# Nanobody variants against an EfeO-type cupredoxin-like protein

The target was the EfeO-type cupredoxin-like domain-containing protein from Tumebacillus.

Target sequence: MNYRRCRNWLLGATVVLFAAALTAPDYVRAETQTYTHTAHIAEKKAEPKQEFWIVTNEIKSAAKDGVPEMEVYRWDPGFLVVQRGKPVALHFYGVKGKSHPFEIQGLGIKGDVQKGKVTTVTFTPDQAGTFPVVCLTHPTINQNGPMIGYLRVED

Starting nanobody, numbered sequentially along the chain: QVQLVETGGGLVQAGGSLRLSCAASGNTFSKRANGWYRQAPGKQRELVAAIFPGGRTAYADSVQGRFTISRDNAKNAVYLQMNSLTPEDTAVYFCNALVRPEDNPGLLEDYWGQGTQVTVSS

Predicted complex (target, then binder):
């Protein structure tokens, strides 16, 4: 189904009817007045998704006061809230770092986002809670991490 | 169903500026991610800048602070302002749109323009 295709046909106009409105409520409620409106509504029905764009980002600090230069990867944003029982799409866009194999722990979701590419995961969460989004190659500060975010699923 | 056309490329001296434009036909940009990518001879295509729904932006390290991506939803257009250009910015620049098809909402499809050449002379 292609709901980006919109078919506009007509504007409903109120027809002037005289006294003989015995069953006027029935046919006045008929499709003629809302014909174009109904078509537009039907084409927009598949929009209510929880859709988020997450970039791979980094924080760099210069060497200072005996502390070496550091580079730490992060998910941006690092915290997301979604509703249980409704579809979610997360688009991971690779901006910083070569690749980021990841898990959303507790939801059984795995992926890998590579620089310059997008990895999309879709799911409908069926349990409430807070689920870590973890990059598997950046778990500690000595490995340019911890690269961890959180997906909160609410009732 | 989305067609993208880049304009604004050309030859410029190092230190100069260019503004690239990407006009779209078909769908609007307001609910989609858009990007600029570039490909220099012998190199892989690389991300330069992206703009997301809601207006948040991201940049490759090599262009941060010099390039600015923007979008005009009323004109259905995306722009890349390029300042302080160096010969290393020489490449074909491609406009990109990421569109989610109705028949497979778990998938994003890439749409690409034909590209516009940017040449920065020393």
């Amino acid at each position: 189904m292609n709901y980006r295709r919109c078919r506009n046909w007509l504007l409903g106009a109120t027809v002037v009817l005289f006294a003989a409105a015995l069953t006027a409520p029935d046919y006045v409620r008929a499709e003629t007045q809302t014909y174009t409106h109904t078509a537009h509504i039907a084409e927009k029905k598949a929009e209510p998704k929880q859709e988020f764009w997450i970039v791979t980002n980094e924080i760099k600090s210069a060497a200072k006061d005996g502390v070496p230069e550091m580079e730490v990867y992060r998910w941006d944003p690092g915290f997301l809230v979604v509703q249980r029982g409704k579809p979610v799409a997360l688009h991971f866009y690779g901006v910083k770092g070569k690749s980021h194999p990841f898990e959303i722990q507790g939801l059984g979701i795995k992926g890998d986002v590579q620089k310059g590419k997008v990895t999309t995961v879709t799911f409908t969460p069926d349990q409430a809670g807070t689920f870590p989004v973890v990059c598997l190659t950046h778990p500690t500060i000595n490995q340019n991490g911890p690269m961890i975010g959180y997906l909160r699923v609410e009732d | 169903q989305v067609q993208l056309v880049e304009t604004g490329g050309g030859l410029v001296q190092a230190g100069g500026s260019l503004r690239l434009s990407c006009a779209a036909s078909g769908n609007t940009f307001s609910k989609r991610a858009n990007g600029w990518y570039r490909q220099a001879p012998g190199k892989q295509r690389e991300l330069v800048a992206a703009i997301f729904p809601g207006g948040r932006t991201a940049y490759a390290d090599s262009v941060q602070g010099r390039f600015t991506i923007s979008r005009d939803n009323a004109k259905n257009a995306v722009y890349l302002q390029m300042n302080s250009l160096t010969p290393e910015d020489t490449a074909v620049y491609f406009c990109n749109a990421l569109v989610r098809p109705e028949d497979n909402p778990g998938l994003l499809e890439d749409y690409w323009g034909q590209g516009t050449q940017v040449t920065v002379s020393s």

All structures here were predicted, and every binding outcome was computed from them rather than measured.

1. Taken on its own, mutating binder tyrosine 59 to phenylalanine was predicted to be binding-neutral. Either ring at this CDR2 position only grazed target Val95 and Lys96, so the hydroxyl probably contributed little. The starting design was retained.

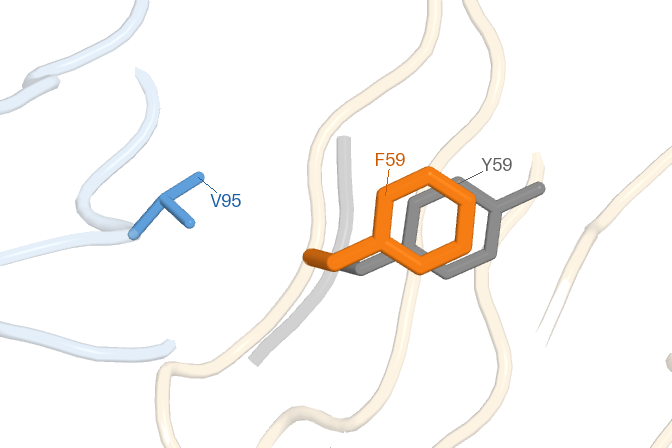
Binder tyrosine 59 (gray) to phenylalanine (orange), with target Val95 in blue. Here and below, any dashes link polar atoms that lie close in one sampled model; the text counts only contacts that most of the models share.

2. The predicted consequence of arginine 32 to lysine in CDR1, together with glycine 55 to aspartate in CDR2, was preserved binding. Neither position engaged the target consistently, before or after. The pose moved and binder Leu98 came away from target Tyr93, at no evident net cost. Neither mutation was kept.

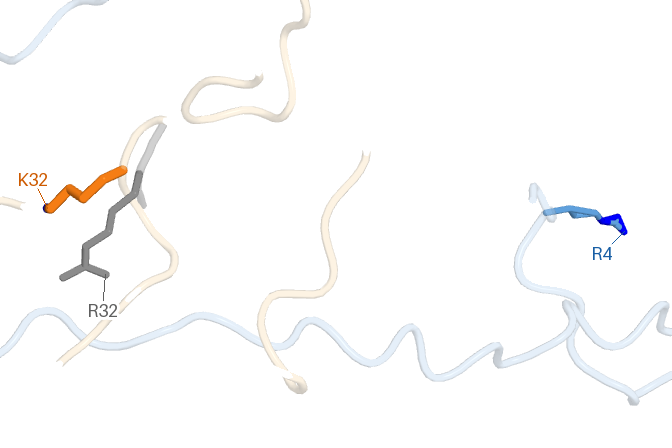
Binder arginine 32 to lysine, with target Arg4.

3. With aspartate 110 changed to glutamate in CDR3, the binder was predicted to outbind the starting design. The side chain grew by a methylene and kept its charge, but neither version had a stable partner on the target. The nanobody settled differently, though the contacts did not explain the gain. This became the best design so far.

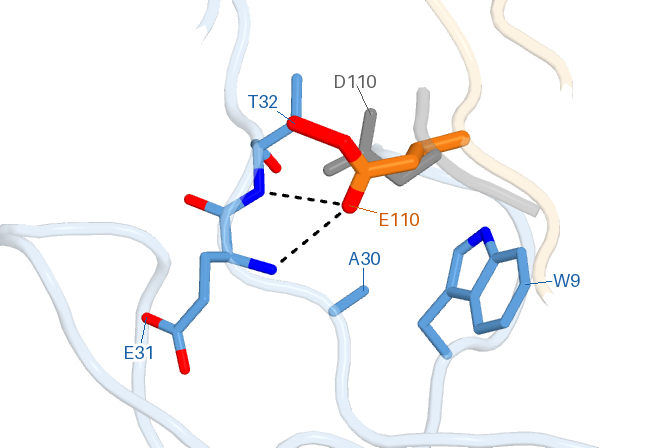
Binder aspartate 110 to glutamate, the old binder overlaid on the new pose, with target Trp9, Ala30, Glu31 and Thr32.

4. By itself, glutamate 102 to aspartate in CDR3 appeared neutral for modelled binding. The glutamate had made no lasting contact, and in the altered pose the shorter aspartate merely brushed target Lys49. The opposite charges formed no salt bridge, and the mutation was set aside.

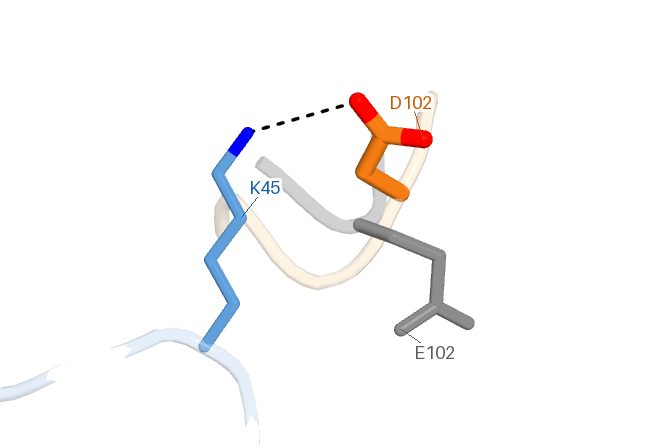
Binder glutamate 102 to aspartate, with target Lys45.

5. Combining proline 53 to glycine in CDR2 with aspartate 103 to alanine in CDR3 weakened predicted binding. Binder Pro53 had rested against target Trp53, which glycine hardly reached, while position 103 had no regular partner either way. Losing the proline's nonpolar surface and rigidity was a plausible cause, but the mutations were not tested separately. Both were dropped.

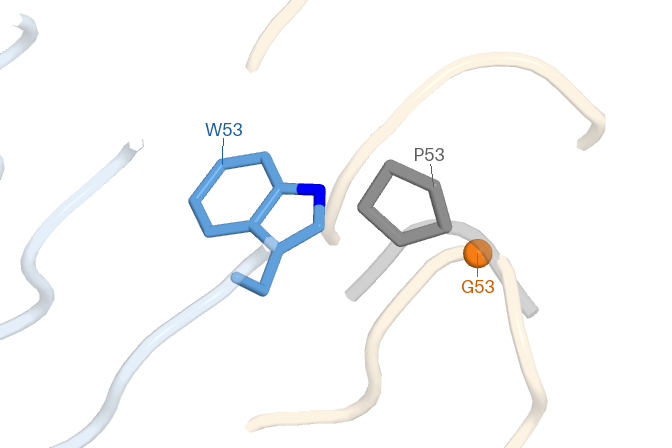
Binder proline 53 to glycine, with target Trp53.

6. With leucine 98 to phenylalanine and aspartate 103 to isoleucine in place, both in CDR3, the binder was expected to outbind the best design so far. Binder Leu98 had lain against target Trp53 and Tyr93; the larger phenylalanine kept both and reached target Val118 too. Position 103 remained unengaged. An aromatic ring plausibly covered this hydrophobic strand surface better, although the gain belonged to the pair. Both were carried forward.

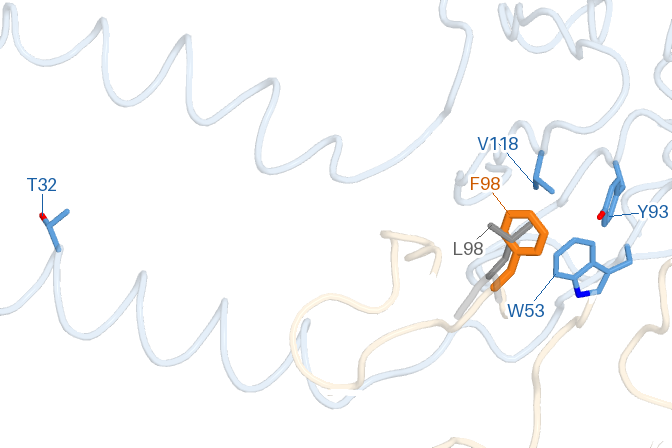
Binder leucine 98 to phenylalanine, with target Thr32, Trp53, Tyr93 and Val118.

7. Taken alone, arginine 56 to serine in CDR2 was predicted to disfavor binding strongly. Binder Arg56 had formed a salt bridge with target Asp76 and hydrogen bonds to the backbone of target Trp53 and Asp76. Serine, short and uncharged, held none of these, which probably accounted for the large loss. The arginine stayed.

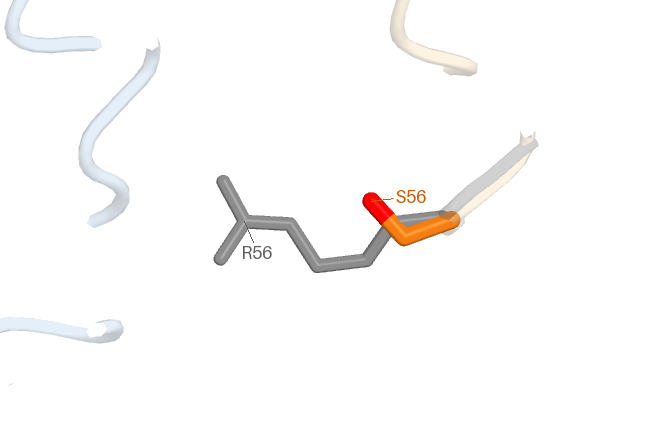
Binder arginine 56 to serine, the old binder overlaid on the new pose, with no target residue near enough to draw.

8. The computed consequence of phenylalanine 52 to leucine in CDR2 was strengthened binding. Leucine preserved the ring's contacts with target Trp53, Val55 and Tyr93 and added Ile54. As the pose adjusted, binder Ala33 met target Tyr93 and binder Leu47 met target Gly116. Binder Arg56 traded its backbone hydrogen bonds for packing against target Asp76, keeping the salt bridge, while binder Asp61 lost its packing against target Lys96. The smaller side chain may have let the surfaces seat more closely. Leucine was carried forward.

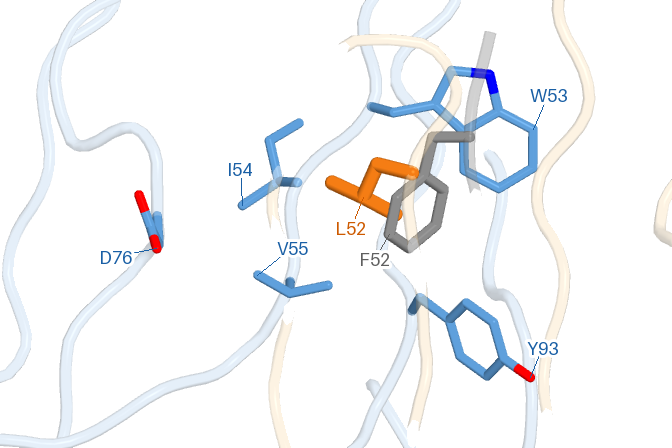
Binder phenylalanine 52 to leucine, with target Trp53, Ile54, Val55, Asp76 and Tyr93.

9. With phenylalanine 98 changed to aspartate, the binder was predicted to underperform the best design so far. The ring had spanned target Tyr93 and Val118, whereas aspartate reached only Val118. A short carboxylate, costly to strip of water, probably suited this nonpolar patch poorly. Phenylalanine was retained.

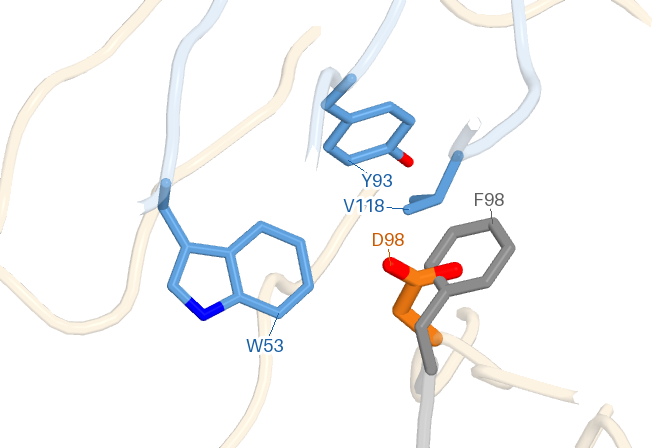
Binder phenylalanine 98 to aspartate, with target Trp53, Tyr93 and Val118.

10. On its own, alanine 58 to leucine in CDR2 disfavored modelled binding. Leucine touched the same target residues as alanine, Val55 and Val95, but the nanobody moved. Binder Ala33, Leu52 and Arg56 lost their packing against target Tyr93, Ile54 and Asp76, respectively. The extra bulk seemed to lever its neighbors away, and it was not kept.

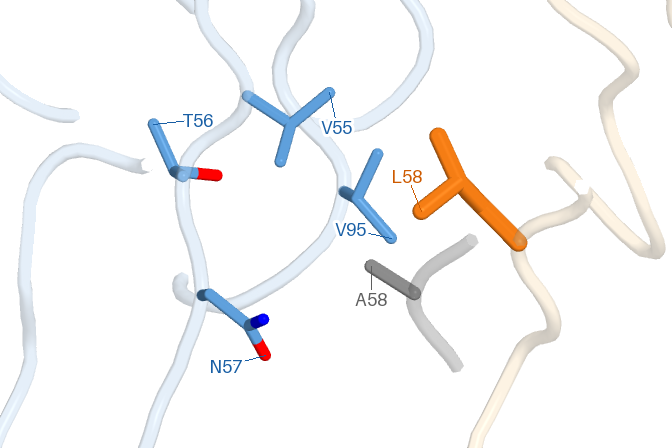
Binder alanine 58 to leucine, with target Val55, Thr56, Asn57 and Val95.

11. Mutating proline 105 to lysine in CDR3 preserved predicted binding. Binder Pro105 had leaned on target Lys49 in the starting design, but by now had no persistent contact, and lysine found none despite a change of pose. The proline remained.

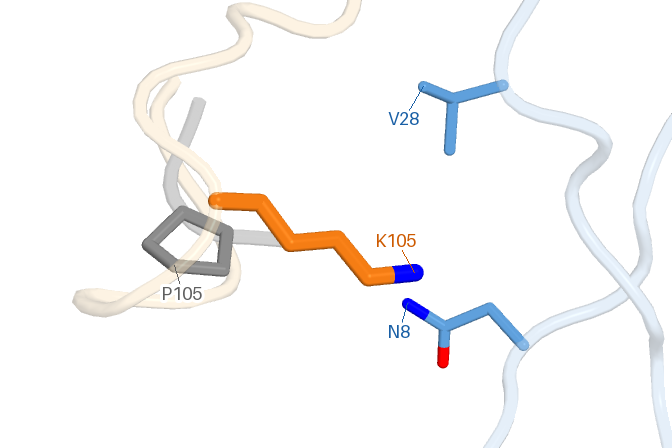
Binder proline 105 to lysine, the old binder overlaid on the new pose, with target Asn8 and Val28.

12. With alanine 58 changed to glutamine, the binder was expected to fall short of the best design so far. Contact with target Val55 and Val95 persisted, and binder Arg56 regained a hydrogen bond to the backbone of target Asp76. However, binder Leu52 left target Ile54, and the backbone of binder Thr57 lost its hydrogen bond to target Asn57. Since polar and nonpolar replacements had both fared worse, size was the likelier problem. Alanine stayed.

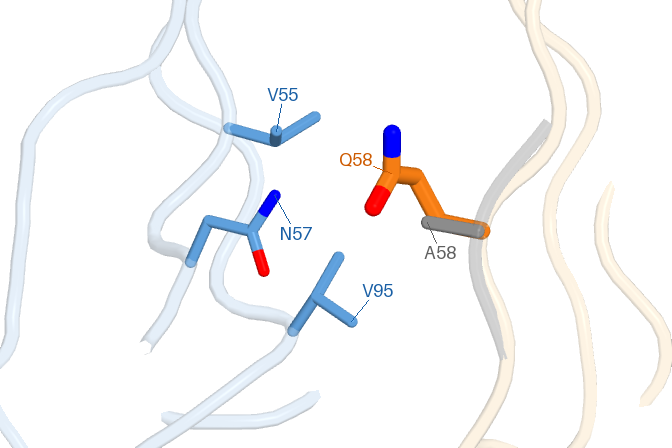
Binder alanine 58 to glutamine, the old binder overlaid on the new pose, with target Val55, Asn57 and Val95.

13. Taken together, alanine 33 to isoleucine in CDR1 and arginine 56 to tryptophan in CDR2 sharply disfavored predicted binding. Isoleucine kept alanine's contacts with target Trp53 and Tyr93, but tryptophan only skimmed target Asp76, giving up the salt bridge and the packing against Asp76 and Pro77. Binder Leu52, Thr57 and Ala58 also parted from target Ile54, Asn57 and Val55, respectively. The serine variant pointed to the missing arginine, though isoleucine could have contributed. Both mutations were discarded.

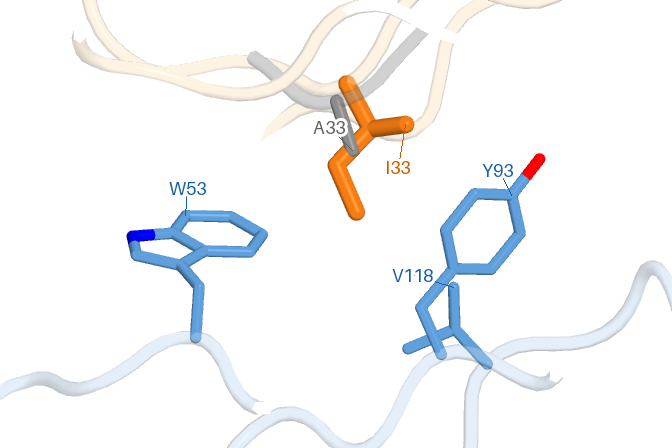
Binder alanine 33 to isoleucine, with target Trp53, Tyr93 and Val118.

14. The modelled consequence of phenylalanine 98 to tyrosine was essentially unchanged binding. Both rings lay against target Tyr93 and Val118, suggesting that the ring mattered and the hydroxyl was simply tolerated. The new pose brought binder Ile103 onto target Ile41 without evident benefit, and phenylalanine was kept.

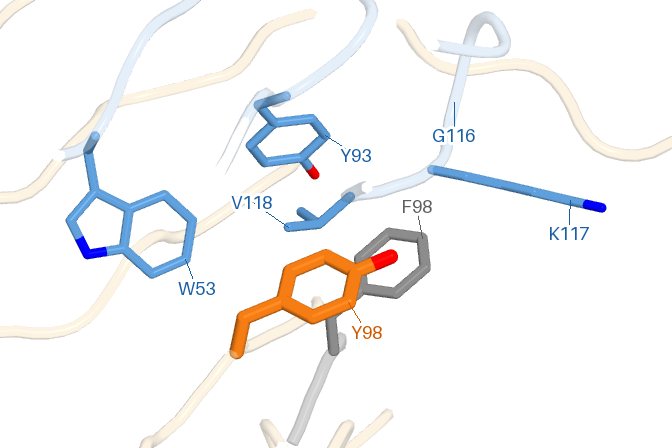
Binder phenylalanine 98 to tyrosine, with target Trp53, Tyr93, Gly116, Lys117 and Val118.

15. With tyrosine 59 to isoleucine and proline 105 to isoleucine in place, the binder was predicted to match the best design so far. Binder residue 59 hydrogen-bonded to target Lys96 through its backbone, and that bond survived the swap. Position 105 stayed unengaged, while binder Phe98 picked up target Trp53. Neither mutation was adopted.

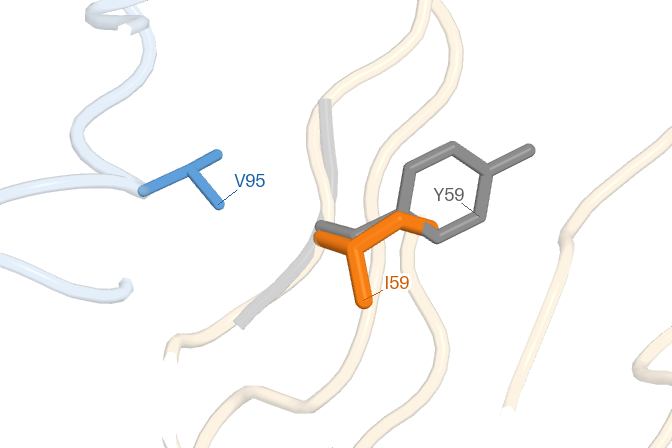
Binder tyrosine 59 to isoleucine, with target Val95.

16. As a pair, tyrosine 59 to phenylalanine and phenylalanine 98 to tyrosine appeared neutral for computed binding. The backbone bond from binder residue 59 to target Lys96 held again. Binder Tyr98 added target Thr32 and Trp53 to the existing Tyr93 and Val118 contacts, but the broader footprint brought no clear gain. The pair was not kept.

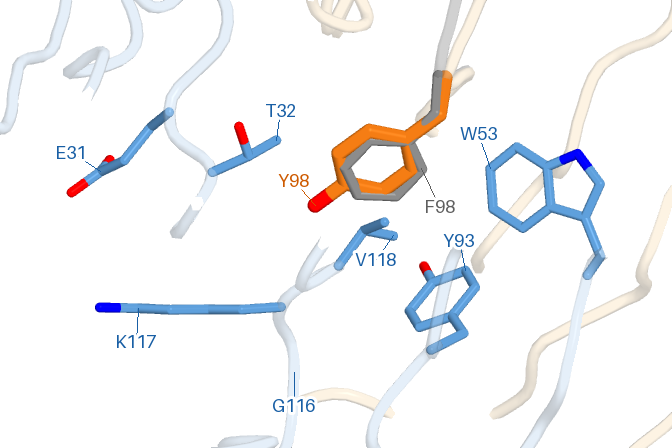
Binder phenylalanine 98 to tyrosine, the old binder overlaid on the new pose, with target residues including Thr32, Trp53, Tyr93 and Val118.

17. The predicted consequence of glycine 35 to proline in CDR1 was greatly weakened binding. Proline pressed against target Tyr93, which glycine had scarcely touched. Binder Phe98 and Pro105 gained contacts with target Trp53 and Lys49, respectively, but binder Ala33 lost target Tyr93 and binder Tyr37 no longer packed against target Gly116. Proline restricts the backbone and lacks an amide hydrogen, so it may have distorted the strand carrying binder Ala33 and Tyr37. Glycine was retained.

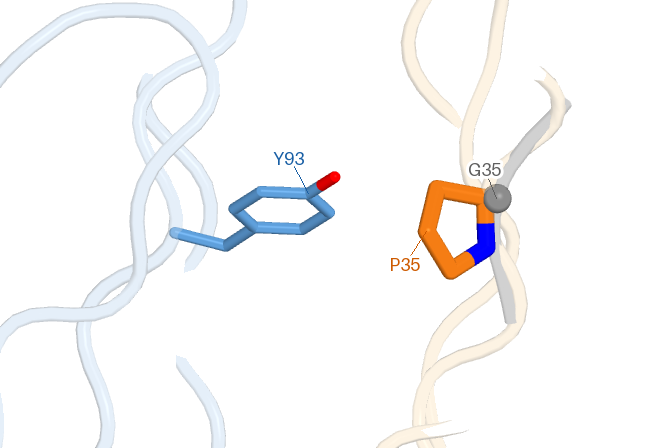
Binder glycine 35 to proline, the old binder overlaid on the new pose, with target Tyr93.

The best design overall was variant 8, carrying phenylalanine 52 to leucine, leucine 98 to phenylalanine, aspartate 103 to isoleucine and aspartate 110 to glutamate. It was predicted to bind far better than the start, with a confidently modelled interface.

Final sequence: QVQLVETGGGLVQAGGSLRLSCAASGNTFSKRANGWYRQAPGKQRELVAAILPGGRTAYADSVQGRFTISRDNAKNAVYLQMNSLTPEDTAVYFCNAFVRPEINPGLLEEYWGQGTQVTVSS

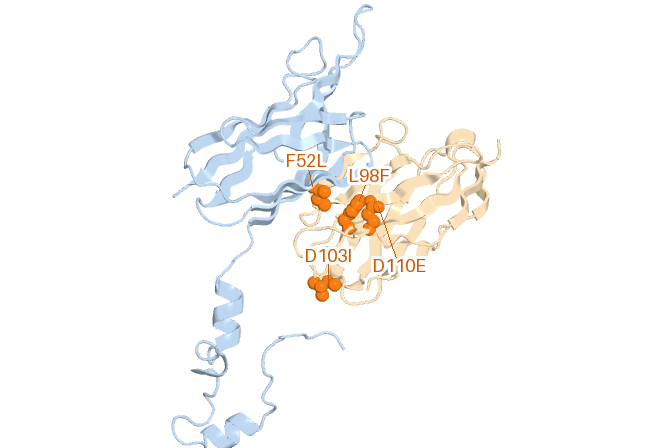
The final complex, with the target pale blue, the binder pale orange and side chains that differ from the start as orange spheres.

The predictions favored a snug hydrophobic cover over target Trp53, Val55, Tyr93, Val95 and Val118. On the binder, that meant leucine rather than phenylalanine at 52, an aromatic ring at 98, a small residue at 58 and probably proline at 53. Beside this patch they favored binder Arg56, salt-bridged to target Asp76. Binder Glu110 was also preferred, for no visible structural reason.

Binder Tyr37, Leu47, Ala50 and Leu108 completed the central packing, while binder Asp61 paired with target Lys60 and Lys96, and binder Arg100 with target Glu51. These binder positions were never varied, so their preferences remained untested. Positions 59, 102 and 105 accepted the substitutions tried without benefit. The changes to avoid, by these predictions, were removing the arginine at 56, adding bulk at 58, placing aspartate at 98 and putting proline at 35.